# A nanobody interface with an EF-Tu/IF-2/RF-3 family GTPase

The target, a gammaproteobacterial GTPase of the EF-Tu/IF-2/RF-3 family, was represented by this sequence, possibly a single domain: PERVIDKPFLLPIEDVFSISGRGTVVTGRVERGIIKVGEEVEIVGIKETQKSTCTGVEMFRKLLDEGRAGENVGVLLRGIKREEIERGQVLAKPGTIKPHTKFESEVYI

The starting nanobody was: QVQLQESGGGLVQPGGSLRLSCAASGSTFILLYMGWYRQVPGKERELVATINVNGRIKFADSARGRFTISRGNAKNTVYLQMNNLKPEDTAVYYCWSLESLFAKHDTWGQGTQVTVSS

Predicted structure:
């Protein structure tokens, strides 16, 4: 049995805003897995799946190298515009969520 | 609300140097990102350089090698040293900051004119 943190990264998107010239920020609670600065992610749901790269992670006013399951984080994404992302999509490890797959919440803590 | 005040712009000959300064007020936190953008009339505002709270820097290709960026975290200040200036560097330079990735928006200064003219 895998621990929640050992499962593929998944973050349901709660809020989105743009940063001119640096990309787009999404916020949410990491549901499972880990996101690390430098990793590629997919934005899945509602629209066609898109790829982006995580260039920053914040928790509690600190920039960290990663965000882990159970944490409320801000994630800075490179090369994607605000209007290409919406609340209700998820960030996920590439290749682990298909557009027609329902999200499943996992209880942890 | 975060407020940004630039200084240091002006007129300079090609090959010259300028140092831009920016101070932030209105926050009790160290701003996670600070930086500089510029805008030539009729064009979109473009990145010049940013520096995060941990000192990690991003440069536009046009600035790399000629410009340096630094910050003072305790006072939320950011500086842009511009060397070997060229006429194409002529623009309004804007201080920029993002307090946190949970902020709903970034913040801009009013801008300072840099003119490089022979």
């Amino acid at each position: 049995p895998e621990r929640v943190i050992d499962k593929p990264f998944l973050l349901p998107i709660e809020d989105v805003f743009s940063i001119s010239g640096r990309g787009t920020v999404v916020t949410g609670r990491v549901e499972r897995g880990i996101i690390k600065v430098g990793e590629e992610v997919e934005i899945v749901g509602i629209k066609e799946t898109q790829k982006s790269t995580c260039t920053g992670v914040e928790m509690f006013r600190k920039l960290l190298d990663e965000g882990r399951a159970g944490e409320n984080v801000g994630v800075l994404l490179r090369g994607i515009k605000r209007e290409e992302i919406e609340r209700g999509q998820v960030l996920a490890k590439p290749g682990t969520i298909k557009p027609h797959t329902k999200f499943e919440s996992e209880v942890y803590i | 609300q975060v407020q940004l005040q630039e200084s240091g712009g002006g007129l300079v000959q090609p090959g010259g140097s300028l140092r831009l300064s920016c101070a932030a007020s209105g926050s009790t936190f160290i701003l996670l990102y600070m930086g500089w953008y510029r805008q030539v009339p009729g064009k979109e505002r473009e990145l010049v350089a940013t520096i995060n709270v941990n000192g990690r820097i991003k440069f536009a290709d046009s600035a790399r090698g000629r410009f340096t960026i630094s910050r003072g975290n305790a006072k939320n200040t950011v500086y842009l040293q511009m060397n070997n200036l060229k006429p194409e560097d002529t623009a309004v330079y804007y201080c920029w900051s993002l307090e946190s990735l949970f902020a709903k928006h970034d913040t801009w200064g009013q801008g300072t004119q840099v003119t490089v003219s022979s």

The site comprised a strand surface, including target Ile19, Val25, Thr27, Gly74 and Leu76, and loops carrying Ser20, Gly21 and Leu63. Its charged residues included Asp15, Arg22, Glu58 and Arg61. The nanobody's CDR3 lay across the strands, CDR1 and CDR2 approached target Arg22 and the Leu63 loop, and the framework met target Ser20. Numbering is sequential along each chain and follows no antibody scheme. All structures and binding effects described here were computed, not measured.

## Target Arg22 and the strand surface

The first candidate carried K58D+L98K. Binder Lys58 had lain near the like charge of target Arg22, and Leu98 against target Ile19. Relative to the starting design, the candidate was predicted to bind worse and was set aside. Asp58 formed a salt bridge with Arg22 and Lys98 still touched Ile19, but binder Tyr33 and Trp96 lost contact with Arg22. Placing a charge against hydrophobic Ile19 may have cost more than the bridge returned.

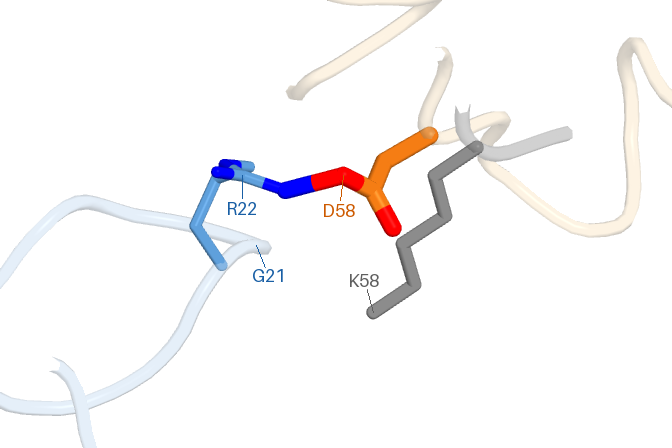
K58D beside target Gly21 and Arg22, with the old side chain gray, the new one orange and target residues blue. Throughout, dashed lines are the polar contacts of just the one model drawn; the description keeps to bonds found in a majority of the models.

In N52T+L101F, binder Asn52 had touched target Leu63, while Leu101 had covered target Val25, Val57, Glu58, Gly74 and Val75. Built from the starting design, this candidate was the stronger predicted binder and became the best design so far. Thr52 stayed against Leu63. Phe101 kept a backbone hydrogen bond to Glu58, left Val75 and reached target Leu63 and Leu76, suggesting that the ring filled this hydrophobic patch more completely.

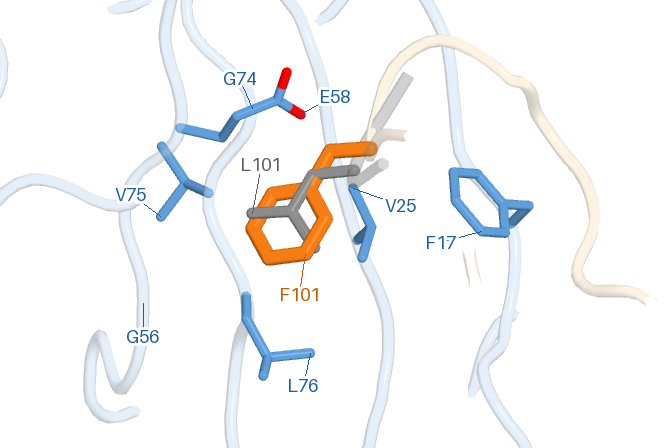
L101F among target Val25, Glu58, Gly74 and Leu76.

Y33L+K58E replaced binder Tyr33, which had rested on target Arg22 and Leu63, and the lysine near Arg22. Benchmarked against the best design so far, it ranked higher for predicted binding, and both replacements were carried forward. Each new side chain only grazed Arg22, while binder Leu47 gained contact with target Gly21. Relief of charge repulsion was a plausible contribution, although it could not be separated from removal of the tyrosine.

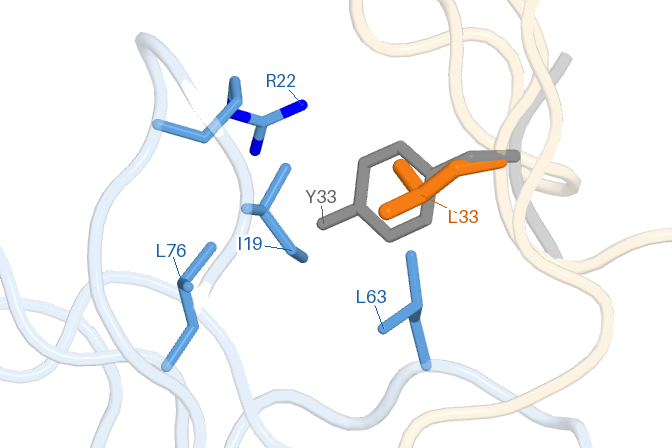
Y33L with target Ile19, Arg22, Leu63 and Leu76.

L33Y+F101L restored two original residues, where Leu33 had skimmed target Arg22 and Phe101 had spanned the hydrophobic patch. Under these replacements, the interface was expected to become much weaker. Tyr33 hydrogen-bonded to target Glu58, but Leu101 fell short of target Leu63 and Leu76, and binder Tyr37 shifted from target Ser20 to Gly21. The result was consistent with a benefit from the phenylalanine's longer reach.

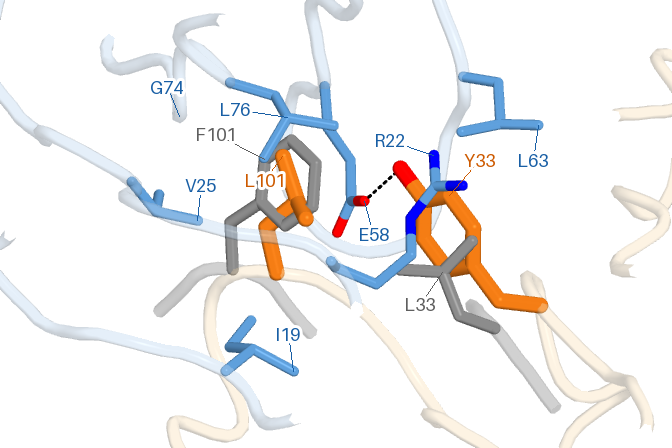
L33Y+F101L with target Arg22, Val25, Glu58, Leu63 and Leu76.

## The CDR3 tip and its neighbours

In S100R+F102S, binder Ser100 had lightly brushed target Phe17, Glu58 and Arg61, and Phe102 had lain over target Thr27, Glu58, Val73 and Gly74. The candidate behaved in the model as a severely compromised binder. Arg100 sat against the like-charged Arg61, and Ser102 scarcely reached the strands. Repulsion and lost packing could both have contributed.

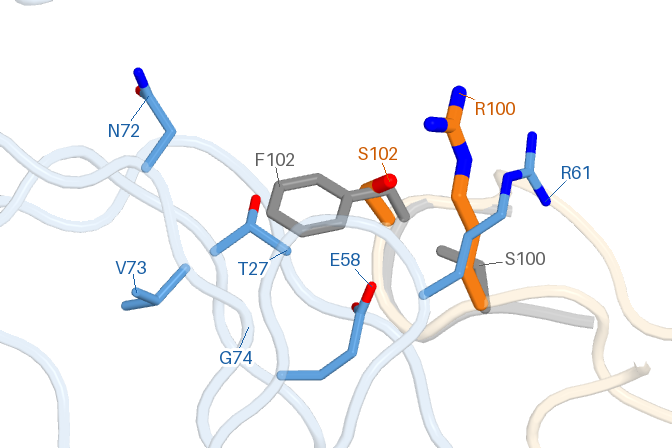
S100R+F102S with target Thr27, Glu58, Arg61 and Val73.

L32N+F102Y altered the same ring over the strands, together with binder Leu32, which had contacted target Glu58, Arg61 and Leu63. Relative to the best design so far, it was predicted to bind far worse. The nanobody could not be placed reliably, so no contacts explained the result. Both replacements added polar groups, which may have been costly to bury.

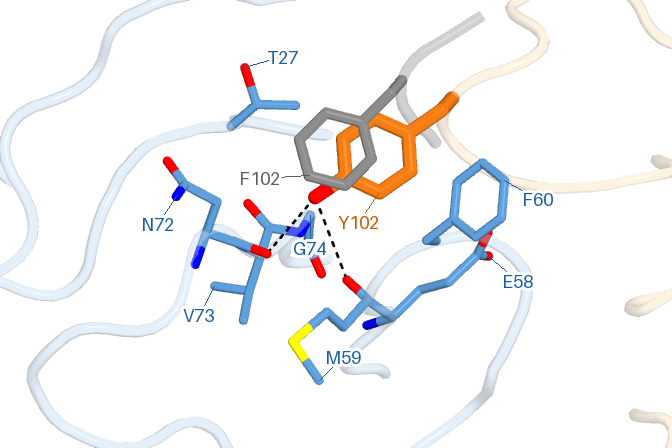
F102Y with target Thr27, Glu58, Phe60 and Val73.

S100V+K104R replaced the serine near target Arg61 and binder Lys104, which by then formed a salt bridge with target Asp15. Built from the best design so far, it was by far the weaker predicted binder. Its binding geometry was uncertain, leaving the cause open. Since arginine preserved the charge, side-chain shape at either position was a possible factor.

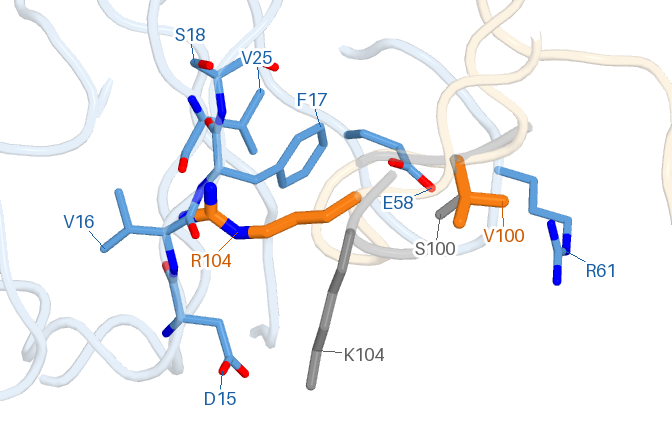
S100V+K104R, overlaid on the earlier design's pose, with target Asp15, Phe17, Glu58 and Arg61.

In T50Q+F101H, binder Thr50 had hydrogen-bonded to target Arg22, and Phe101 had occupied the patch around target Val25 and Leu76. Against the best design so far, the candidate ranked far lower for computed binding. No dependable complex emerged to show why, but histidine, although aromatic, may have been too polar for that patch.

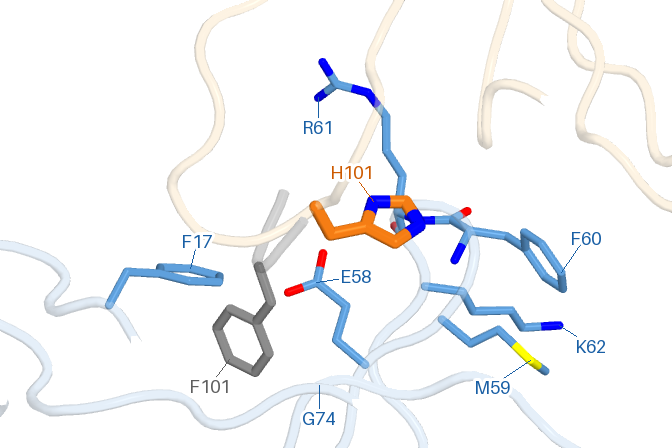
F101H with target Phe17, Glu58, Arg61 and Gly74.

## CDR2 at target Arg22 and Leu63

T50L+E58Q changed two binder residues facing target Arg22: the hydrogen-bonded Thr50 and the marginally contacting Glu58. Under these replacements, the interface was predicted to weaken. Leu50 lay against the arginine without a hydrogen bond, while Gln58 acquired one. That exchange apparently did not make up for losing the threonine hydroxyl and the nearby negative charge.

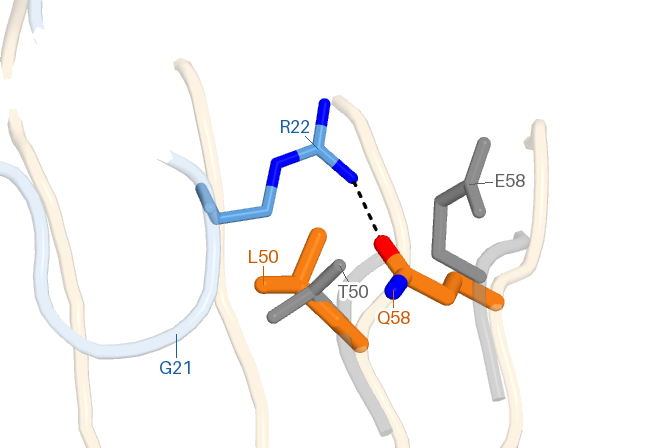
T50L+E58Q beside target Gly21 and Arg22.

In V53S+A103S, binder Val53 had leaned on target Leu63, whereas Ala103 had no persistent partner on the target. The candidate behaved in the model as an improved binder and became the best design so far. Ser53 hardly reached Leu63, Ser103 still lacked a steady contact, and binder Asn54 exchanged its hydrogen bond to the Leu63 backbone for packing against that residue. These contacts did not explain the gain.

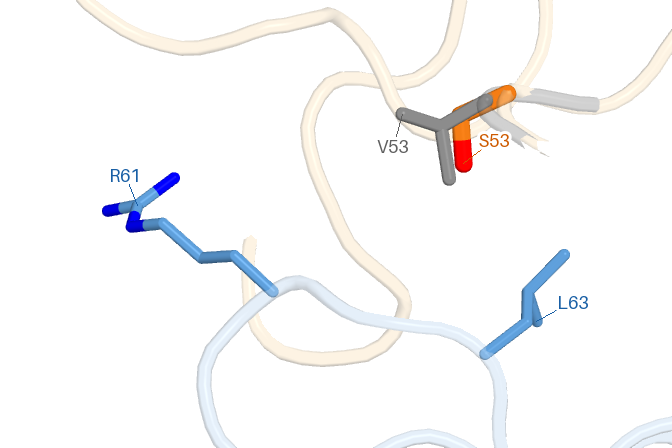
V53S near target Arg61 and Leu63.

## The strand surface and the Arg61 loop

F102M+H105N replaced the ring over target Thr27, Glu58, Val73 and Gly74, and a histidine without lasting target contact. Relative to the best design so far, it was expected to bind worse. Met102 touched target Thr27, Asn72 and Val73 and hydrogen-bonded through its backbone to target Glu58, but left Gly74. A flexible chain perhaps covered the flat surface at that glycine less well than a ring.

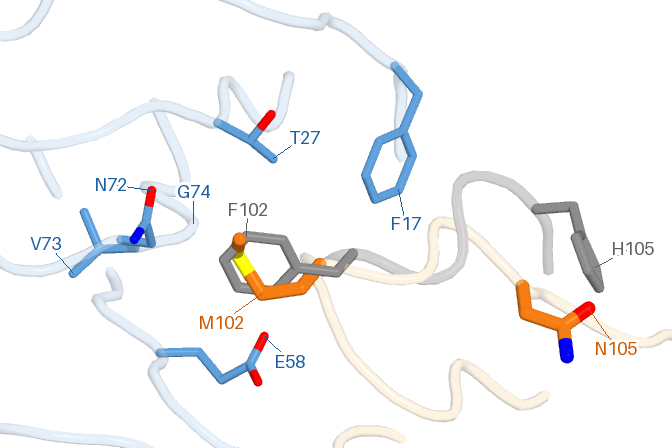
F102M+H105N with target Thr27, Glu58, Asn72, Val73 and Gly74.

In N54H+F101N, both outgoing residues had touched target Leu63, with Phe101 also covering the adjacent strands. Made from the best design so far, the candidate was much the weaker predicted binder. Its placement was too uncertain to assign contacts, but putting a small amide on the hydrophobic patch was a likely liability.

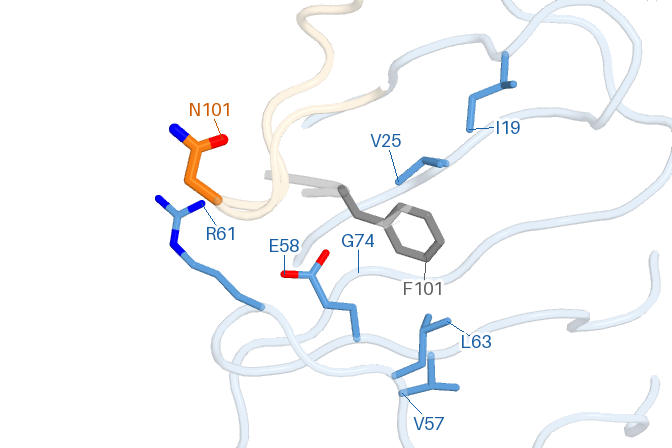
F101N, overlaid on the earlier design's pose, with target Val25, Glu58, Leu63 and Gly74.

F29E+S100K changed binder Phe29, which had rested against target Arg61, and Ser100, which had grazed target Glu58 and Arg61. Benchmarked against the best design so far, it ranked far lower for predicted binding. No reliable arrangement was found, so any explanation remained tentative. With arginine, valine and now lysine, every larger residue tried at binder position 100 had accompanied a large predicted loss, suggesting limited room or a loop shape suited to serine.

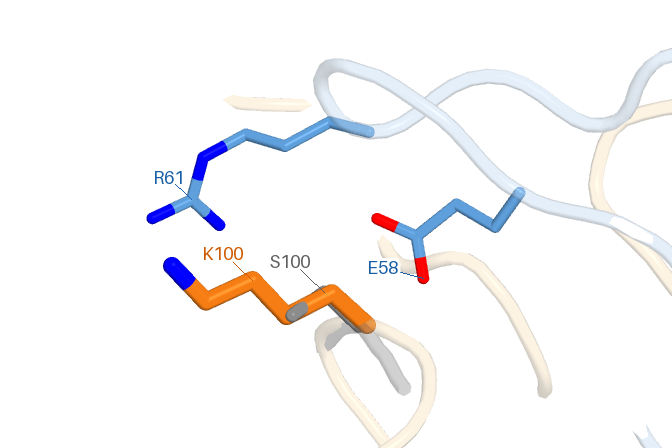
S100K, overlaid on the earlier design's pose, near target Glu58 and Arg61.

In T50Q+S53R, binder Thr50 had both touched and hydrogen-bonded to target Arg22, and Ser53 had lain at the edge of target Leu63. Under these replacements, the modelled interface became much weaker. Gln50 kept a hydrogen bond to Arg22 and Arg53 made one to the target Arg61 backbone. Although CDR3 gained contacts, binder Tyr37, Leu47 and Asn54 lost their packing against target Ser20, Gly21 and Leu63, respectively. The longer side chains may have displaced the nanobody from these loops.

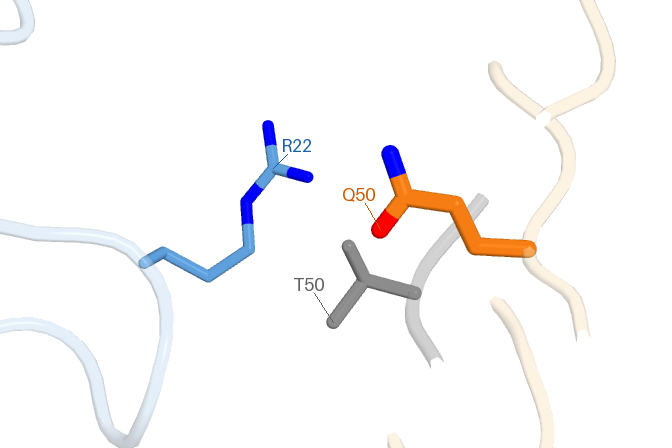
T50Q beside target Arg22.

L98F+F101Y enlarged binder Leu98, which had contacted target Phe17 and Ile19, and Phe101, which had reached from target Val25 to Leu63. The candidate behaved as a greatly compromised binder in the prediction. Phe98 kept the same partners. Tyr101 gained Ile19 but lost Leu63, and binder Leu32 parted from target Lys62. These modest changes did not readily explain so large a loss, though a buried hydroxyl or crowding at position 98 might have.

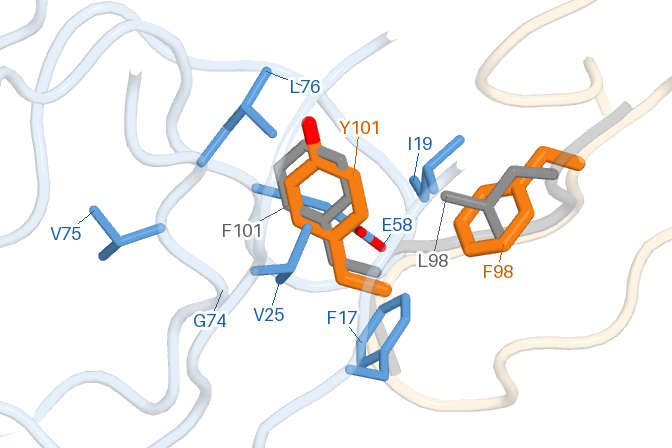
L98F+F101Y with target Phe17, Ile19, Val25, Glu58 and Leu76.

F102T+K104W removed the ring over target Thr27 and Gly74 and the lysine paired with target Asp15. Relative to the best design so far, it was predicted to bind far worse. Thr102 hydrogen-bonded to target Glu58 and touched Val73, while Trp104 spread over target Phe17, Ser18, Ile19 and Val25. These contacts seemingly could not compensate for the missing ring and salt bridge.

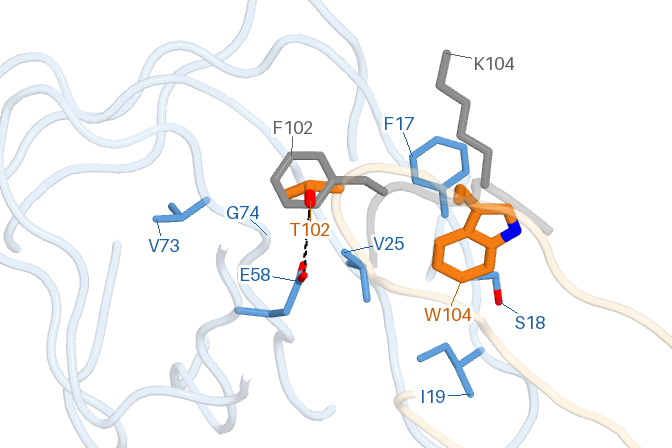
F102T+K104W with target Phe17, Ile19, Val25, Glu58 and Val73.

## The interface as a whole

The best design overall carried Y33L+N52T+V53S+K58E+L101F+A103S. Its interface was modelled with confidence, and it was predicted to bind far better than the starting nanobody.

Its sequence was: QVQLQESGGGLVQPGGSLRLSCAASGSTFILLLMGWYRQVPGKERELVATITSNGRIEFADSARGRFTISRGNAKNTVYLQMNNLKPEDTAVYYCWSLESFFSKHDTWGQGTQVTVSS

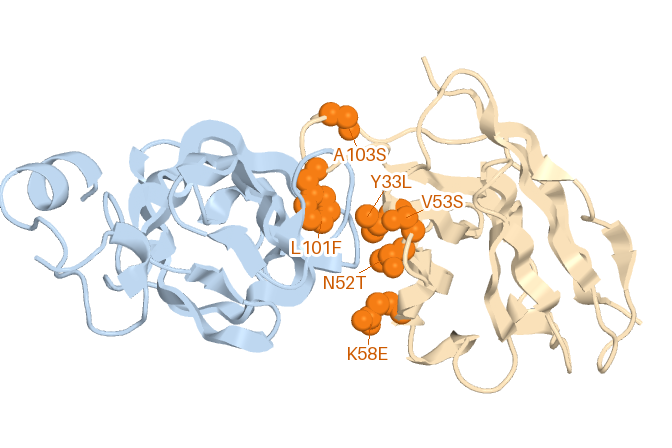
The whole final complex, with the target pale blue, the binder pale orange and side chains that differ from the start as orange spheres.

Because replacements came in pairs, the preferences of single positions remained inferences. The predictions favored an interface centred on CDR3, with phenylalanine at binder position 101, reaching target Val25, Leu63 and Leu76, and at 102, covering target Thr27, Val73 and Gly74. Around this core they favored binder Leu98 against target Phe17 and Ile19, a small serine at 100, and Lys104 paired with target Asp15. Facing target Arg22, they favored a short hydrogen-bonding threonine at binder position 50 and glutamate at 58.

Binder Phe29, Leu32, Thr52, Asn54 and Glu99 engaged the target loop from Arg61 to Leu63, and framework Tyr37 and Leu47 held target Ser20 and Gly21, although these positions were varied little or not at all. The predictions argued against smaller or more polar substitutes for either CDR3 phenylalanine, added bulk at binder positions 50, 98, 100 and 104, and positive charge beside target Arg22 or Arg61.